# Side-chain swaps in a nanobody against a cupin

The target was a cupin from Alphaproteobacteria, possibly one domain of a larger protein. The nanobody covered a patch of β-strands and adjoining loops, where small hydrophobic side chains lay among acidic and basic ones. All structures and binding outcomes here came from computational prediction, not measurement.

Target sequence: MAEQQYAKSGKPLGPIGTTILFENEHIRVWDISLPPKGHQPLHEHHHPYLIVPVSEGTSVMRWEDGHERQLVDVPGEVKYREASGGPHELFNLEDTEFKSILVEIKSAGSPK

Starting nanobody: EVQLVESGGGLVQAGGSLRLSCVASGIAIGKLPLAWYRQPPGNERDWVATIRGDKIYYADSVKGRFTVSRDNAKNTLYLQMNSLEPEDTATYYCWDAIREIWGQGTLVTVSS

Folding the sequences together gives this model.
């Protein structure tokens, strides 16, 4: 069984994405799919990652202290993110499906 | 070169109103996805509102009190803030959601 992960606050952490699409020693590729107005529970990135939008999207990241960052996804506009800021959750603000690809870079951001 | 310049900040009593402006240069703001953020003293930047095409999204904490609008002839984005509370005290930033460019910020202080 996979071990349950917890934030430093003690809250349980969910997975980085919906489904793992590919993985090797260098990267892990996730599908991120949320229904209209859907929600991705609290999760935490431990590696830098790319966001590769599949659909146009408008979403909000919310951290445990309640601050938010709004994201606008445009297919063809890939974004790079550092694994910083701690655990957050994601809310789909659209009445359409949110779909994106997240590529974790496993060889970066890890301790030697 | 794209620049965003905020103005209209100041000191206001709780319950009061204030209108912020963000003048864009180097790009027409037309249907550009733009956002307002705020950074309370000693805290992270926190999303306030986004305008994307004909849609406007608000953070729960400001919904019903703040209104976003834009004037394409003046190439200016506005944030009308009503029923201000001390918790609204922050530096307010205009943000280009595509280029991820910030303005310099304008300080709003709401006194009790």
């Amino acid at each position: 069984m996979a071990e349950q992960q917890y934030a430093k606050s003690g809250k349980p952490l969910g997975p980085i994405g919906t489904t793992i699409l590919f993985e090797n020693e260098h990267i892990r590729v996730w599908d991120i799919s949320l229904p209209p107005k859907g929600h991705q529970p609290l999760h935490e990135h431990h590696h830098p990652y790319l966001i590769v939008p599949v659909s146009e999207g408008t979403s909000v990241m919310r951290w445990e202290d309640g601050h938010e960052r709004q994201l606008v996804d445009v297919p063809g506009e890939v974004k790079y993110r550092e694994a910083s800021g701690g655990p957050h959750e994601l809310f789909n603000l659209e009445d359409t499906e949110f779909k994106s690809i997240l590529v974790e870079i496993k060889s970066a951001g890890s301790p030697k | 070169e794209v620049q965003l310049v905020e103005s209209g900040g100041g000191l206001v009593q709780a319950g009061g109103s204030l209108r912020l402006s963000c003048v864009a240069s180097g790009i027409a703001i037309g249907k550009l996805p733009l956002a307002w953020y705020r950074q309370p003293p000693g805290n992270e930047r926190d999303w306030v509102a986004t305008i994307r095409g004909d849609k406007i999204y608000y953070a729960d904490s400001v919904k019903g009190r703040f209104t976003v609008s834009r004037d394409n002839a003046k190439n200016t984005l506005y944030l009308q803030m009503n029923s201000l509370e001390p918790e609204d005290t922050a530096t307010y930033y205009c943000w280009d959601a595509i280029r991820e460019i910030w303005g310099q910020g304008t300080l709003v202080t709401v006194s009790s």

Numbering runs sequentially along each chain, not by an antibody scheme. The nanobody's framework lay along the target strand from H67 to Q70, with binder W47 pairing backbone to backbone with target E68. CDR2 reached target E56, T58, L93 and E94, while all three CDRs met target V72. Each candidate was made from, and compared with, the best design so far, called the parent.

## A97Y

Swapping CDR3's A97 for tyrosine was predicted to impair binding. Both side chains packed on target V72, so the ring found no new partner. Meanwhile, binder W47 lost its packing on target R69, and binder E100 its salt bridge to target R81. The extra bulk may have nudged the interface out of place.

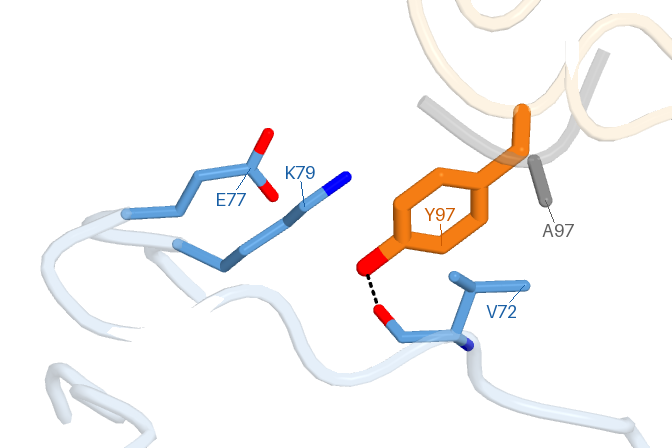
A97Y near target V72, E77 and K79, with the old side chain gray, the new one orange and target residues blue. The close-ups each come from a single predicted structure, whose polar contacts are dashed; the discussion ignores those that don't recur across predictions.

## R52W and Y57D

This pair of CDR2 swaps ranked far worse. Binder R52 had formed a salt bridge with target E56, hydrogen-bonded to T58 and the backbones of G57 and D73, and packed on V72. Binder Y57 had rested on target T58 and L93 and hydrogen-bonded to E94.

The candidate had no reliable docked position, so its contacts were unknown. Removing a positive charge and adding a negative one beside two target glutamates was plausibly unfavorable.

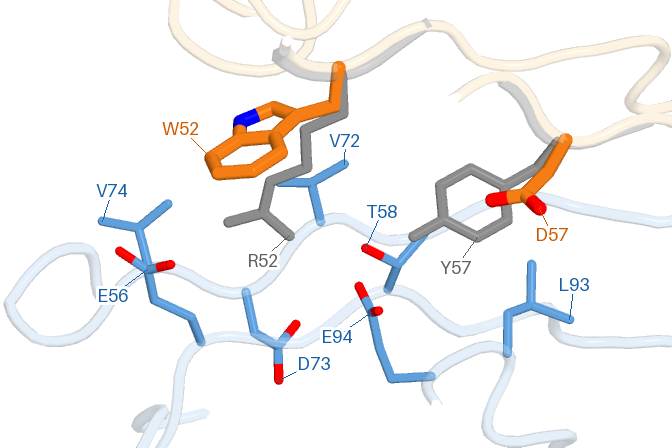
R52W and Y57D overlaid on the parent's pose, near target E56, T58, V72, L93 and E94.

## R52H

With histidine at binder position 52, predicted affinity decreased. Of arginine's contacts, only the hydrogen bond to target T58 survived, and binder W47 also came off target R69. Histidine is shorter and mostly neutral, which probably explained the missing salt bridge to target E56.

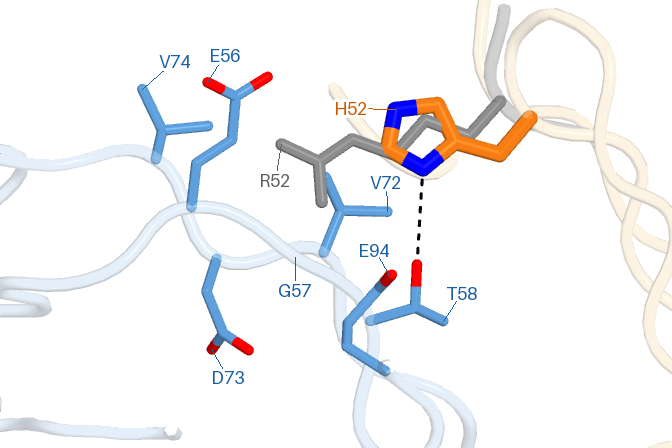
R52H beside target E56, T58, V72 and E94.

## R52Y and Y57I

Together, these CDR2 swaps were expected to hurt badly, and the model could not place the nanobody with confidence. Tyrosine lacks the charge that R52 offered target E56, and isoleucine cannot make Y57's hydrogen bond to target E94. Either loss could have mattered.

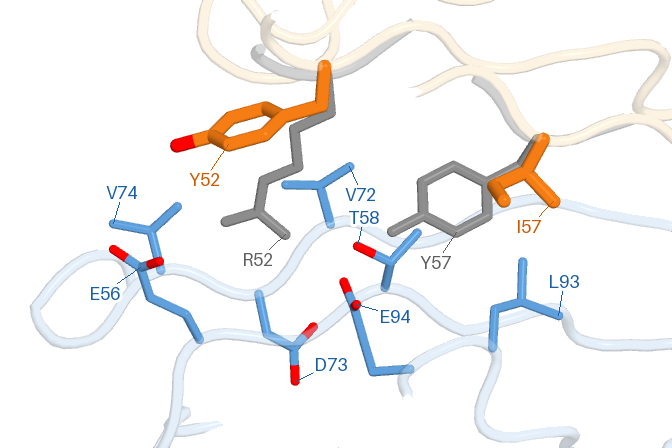
R52Y and Y57I laid onto the parent's pose, near target E56, T58, L93 and E94.

## R52F and Y57R

Predicted affinity fell sharply with phenylalanine at binder position 52 and arginine at 57. No dependable pose emerged. CDR2 kept its net charge, but phenylalanine could not supply R52's hydrogen bonds, and the ring against target L93 was gone. Charge alone apparently did not suffice, and the starting design remained the parent.

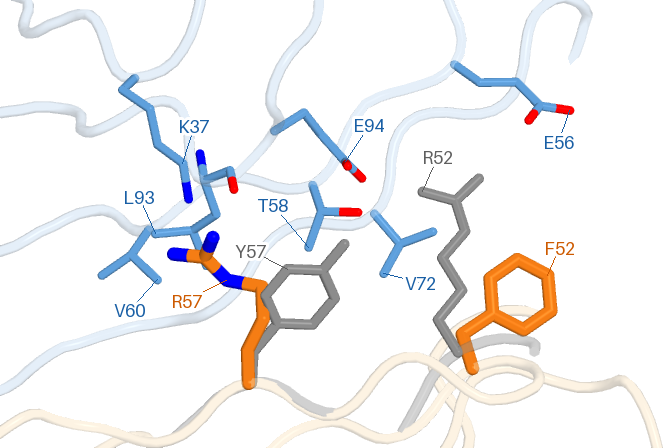
R52F and Y57R superimposed on the parent's pose, near target E56, T58, L93 and E94.

## R99K

This conservative CDR3 swap was predicted to improve binding and was carried forward. Neither arginine nor lysine touched the target consistently, but neighboring binder I98 gained packing on target V74. A small adjustment of the loop may have been responsible.

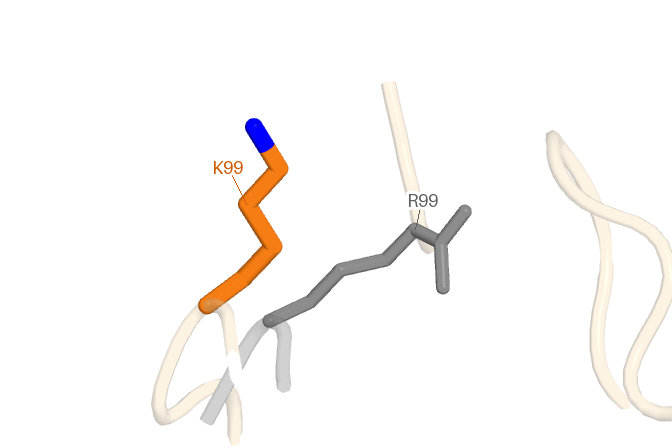
R99K, with no target residue close enough to draw.

## L32T and R52K

Combining L32T in CDR1 with R52K in CDR2 ranked better, giving a new parent. Binder position 32 had no stable target contact before or after. K52 kept the hydrogen bond to target T58 and the packing on V72, and formed its salt bridge with E94 instead of E56. Arginine's bonds to the target backbone disappeared, as did a backbone hydrogen bond from binder A97 to target K79.

Lysine's flexible, positive side chain seemed to suit this acidic corner, but neither swap was tested alone, so the gain belonged to the pair.

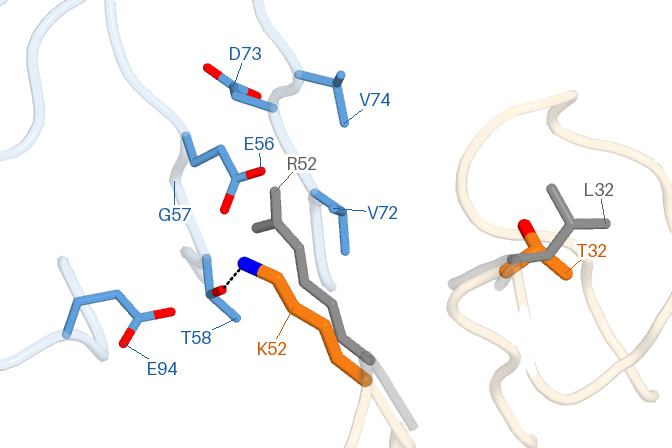
L32T and R52K, with target E56, T58, V72 and E94 among the residues drawn.

## A97M

Methionine at binder position 97 was predicted to impair binding severely. Alanine had sat against target V72, whereas this candidate had no trustworthy pose. As with tyrosine, the side chain may have been too long for the space.

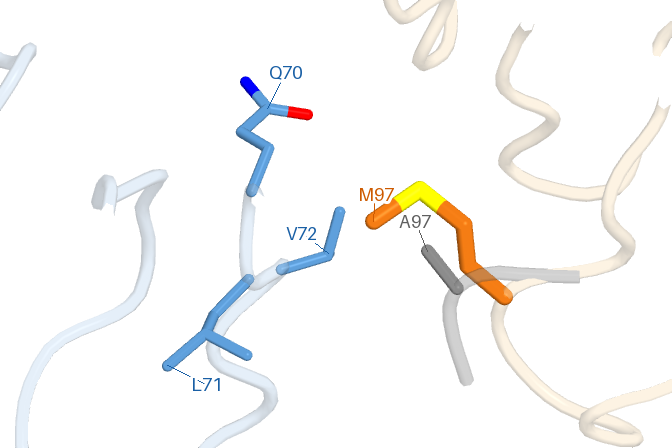
A97M near target Q70, L71 and V72.

## T50G and Y57R

These two CDR2 swaps ranked far below the parent. Binder T50 had packed on and hydrogen-bonded to target Q70, which glycine hardly reached. R57 still packed on target T58 and L93, adding a hydrogen bond to T58 and a salt bridge to E94.

Binder W47 gained packing on target R69 and a hydrogen bond to Q70, but binder K52 lost its bond to target T58 and binder K55 its salt bridge to E94. Arginine may have competed with those lysines, although removing the threonine could equally have caused the drop.

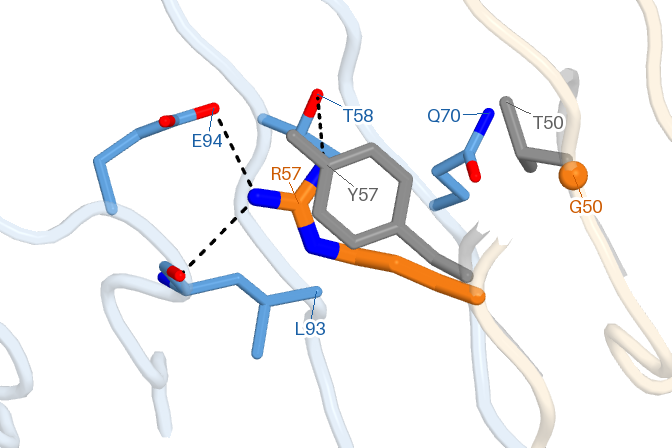
T50G and Y57R with target T58, Q70, L93 and E94.

## P33E

Replacing CDR1's P33 with glutamate was expected to hurt greatly. Proline had packed on target V72, and without it the docking became uncertain. A carboxylate is a poor partner for valine, and the loop may also have needed proline's rigidity.

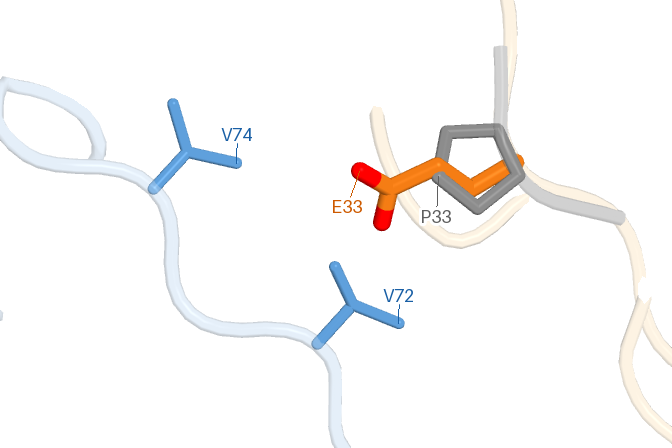
P33E placed on the parent's pose, near target V72 and V74.

## Y57H

Predicted affinity decreased when binder Y57 became histidine. The smaller ring still packed on target T58 and L93, but it hydrogen-bonded to T58 rather than E94. That suggested value in tyrosine's longer reach to the glutamate.

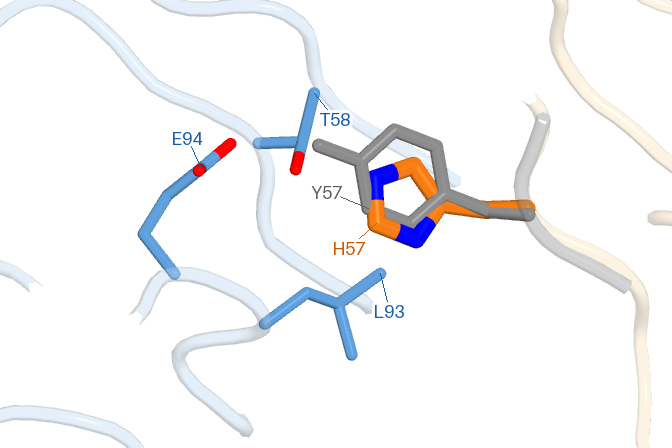
Y57H against target T58, L93 and E94.

## A97V

Valine at binder position 97 increased predicted affinity, and this candidate became the parent. Like alanine, it packed on target V72, while binder K52 gained a salt bridge to target E56. A compact, branched side chain probably filled the space better than alanine without the crowding suspected for methionine and tyrosine.

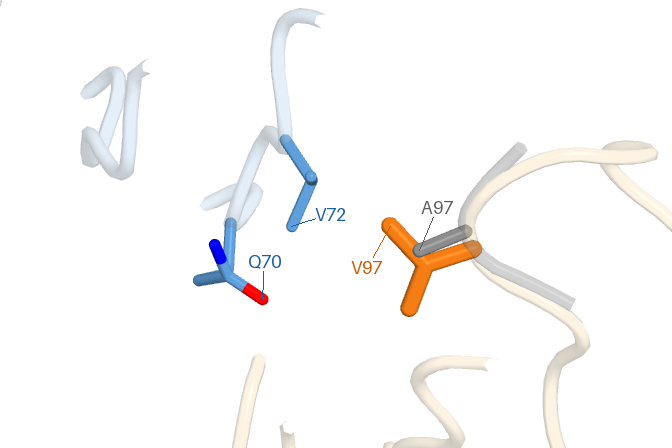
A97V beside target Q70 and V72.

## I98S

The CDR3 swap I98S ranked worse. Isoleucine had packed on target V72 and made a backbone hydrogen bond to target K79, while serine held no lasting contact. Since serine has the same backbone groups, the hydrophobic side chain had probably helped hold the loop in position.

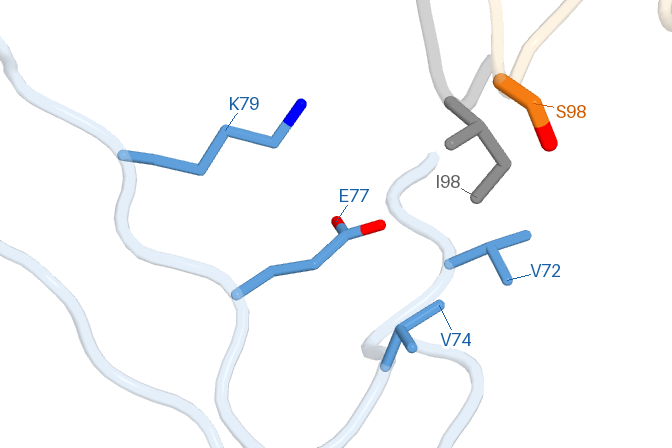
I98S near target V72, V74, E77 and K79.

## A59Y

Tyrosine in place of CDR2's A59 was expected to hurt. Alanine had only grazed target E68, whereas the ring packed on it, and binder D46 no longer sat close to that like-charged glutamate. Both changes looked favorable, so the contacts did not explain the outcome.

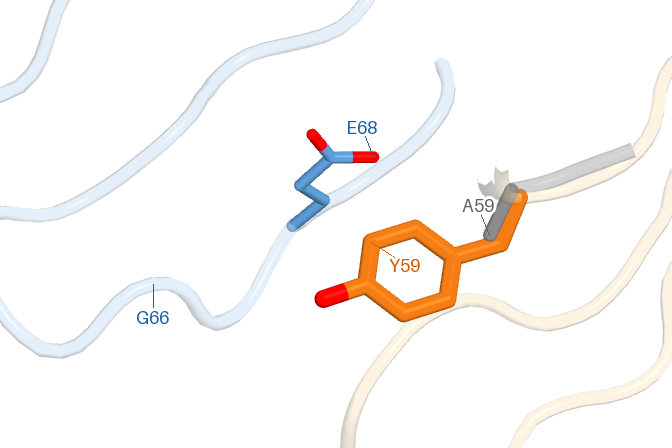
A59Y next to target G66 and E68.

## Y57R and I98F

Pairing Y57R in CDR2 with I98F in CDR3 was predicted to impair binding heavily. With no credible pose, the fate of Y57's contacts with target T58, L93 and E94, and of I98's with V72 and K79, was unknown. Every candidate containing R57 ranked far worse, but each carried a second swap, so arginine could not be blamed alone.

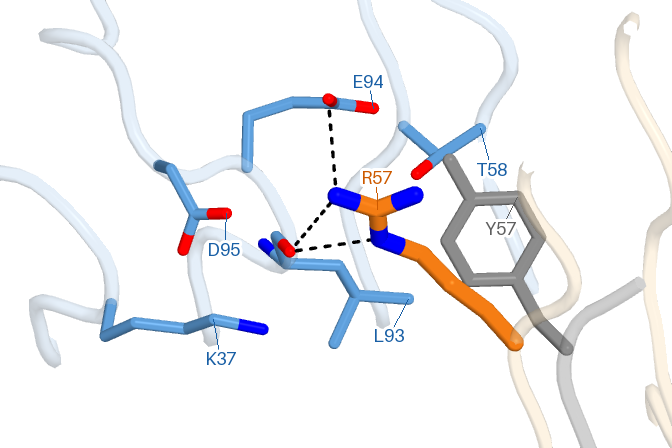
The Y57R swap near target T58, L93, E94 and D95.

## G30S

This CDR1 swap left predicted affinity about unchanged, and the parent was retained. Neither glycine nor serine engaged the target steadily. Binder K52 lost its salt bridge to target E56, hinting that this bridge was not the main reason A97V had ranked better.

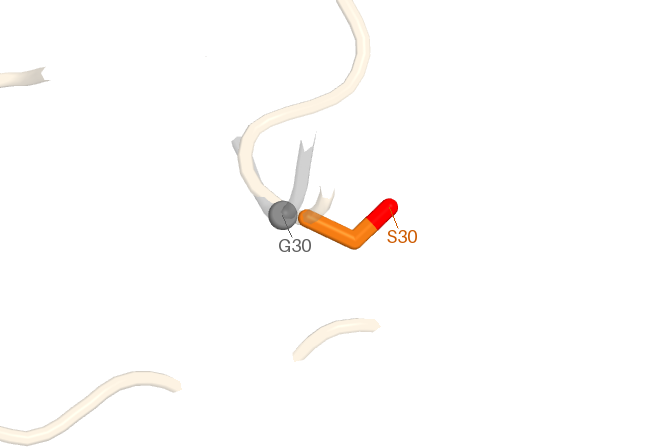
G30S, with no target residue near enough to show.

## The best design and what the target favored

The best design carried L32T, R52K, A97V and R99K. It ranked far better than the start, with a confidently predicted interface.

Final nanobody: EVQLVESGGGLVQAGGSLRLSCVASGIAIGKTPLAWYRQPPGNERDWVATIKGDKIYYADSVKGRFTVSRDNAKNTLYLQMNSLEPEDTATYYCWDVIKEIWGQGTLVTVSS

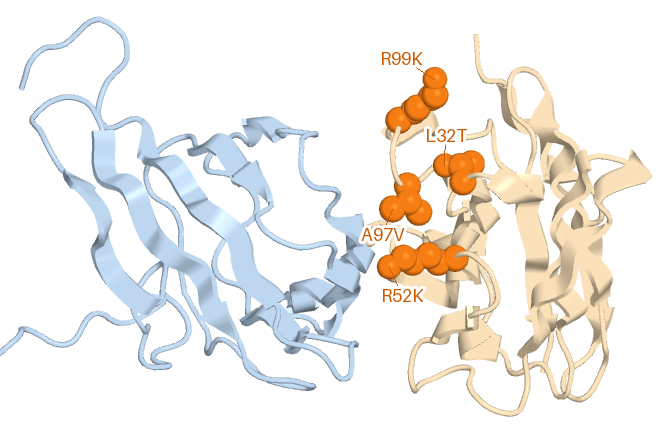
The final complex, with the target pale blue, the binder pale orange and the changed side chains as orange spheres.

The predictions favored closely fitting hydrophobic residues around target V72: binder P33, V97 and I98. Toward target E56, T58 and E94, they favored a long, positive side chain at binder position 52, with lysine in the best design. At 57 they favored tyrosine, which both covered target L93 and reached E94.

Binder Y37, E44, D46, W47 and T50 held the target strand from H67 to Q70, K55 paired with target E94, and E100 paired with target K79 and R81. None of these was swapped alone, so their individual importance remained untested.

The predictions argued against rings at binder position 52, long or bulky residues at 97, glutamate at 33, serine at 98, histidine at 57 and tyrosine at 59.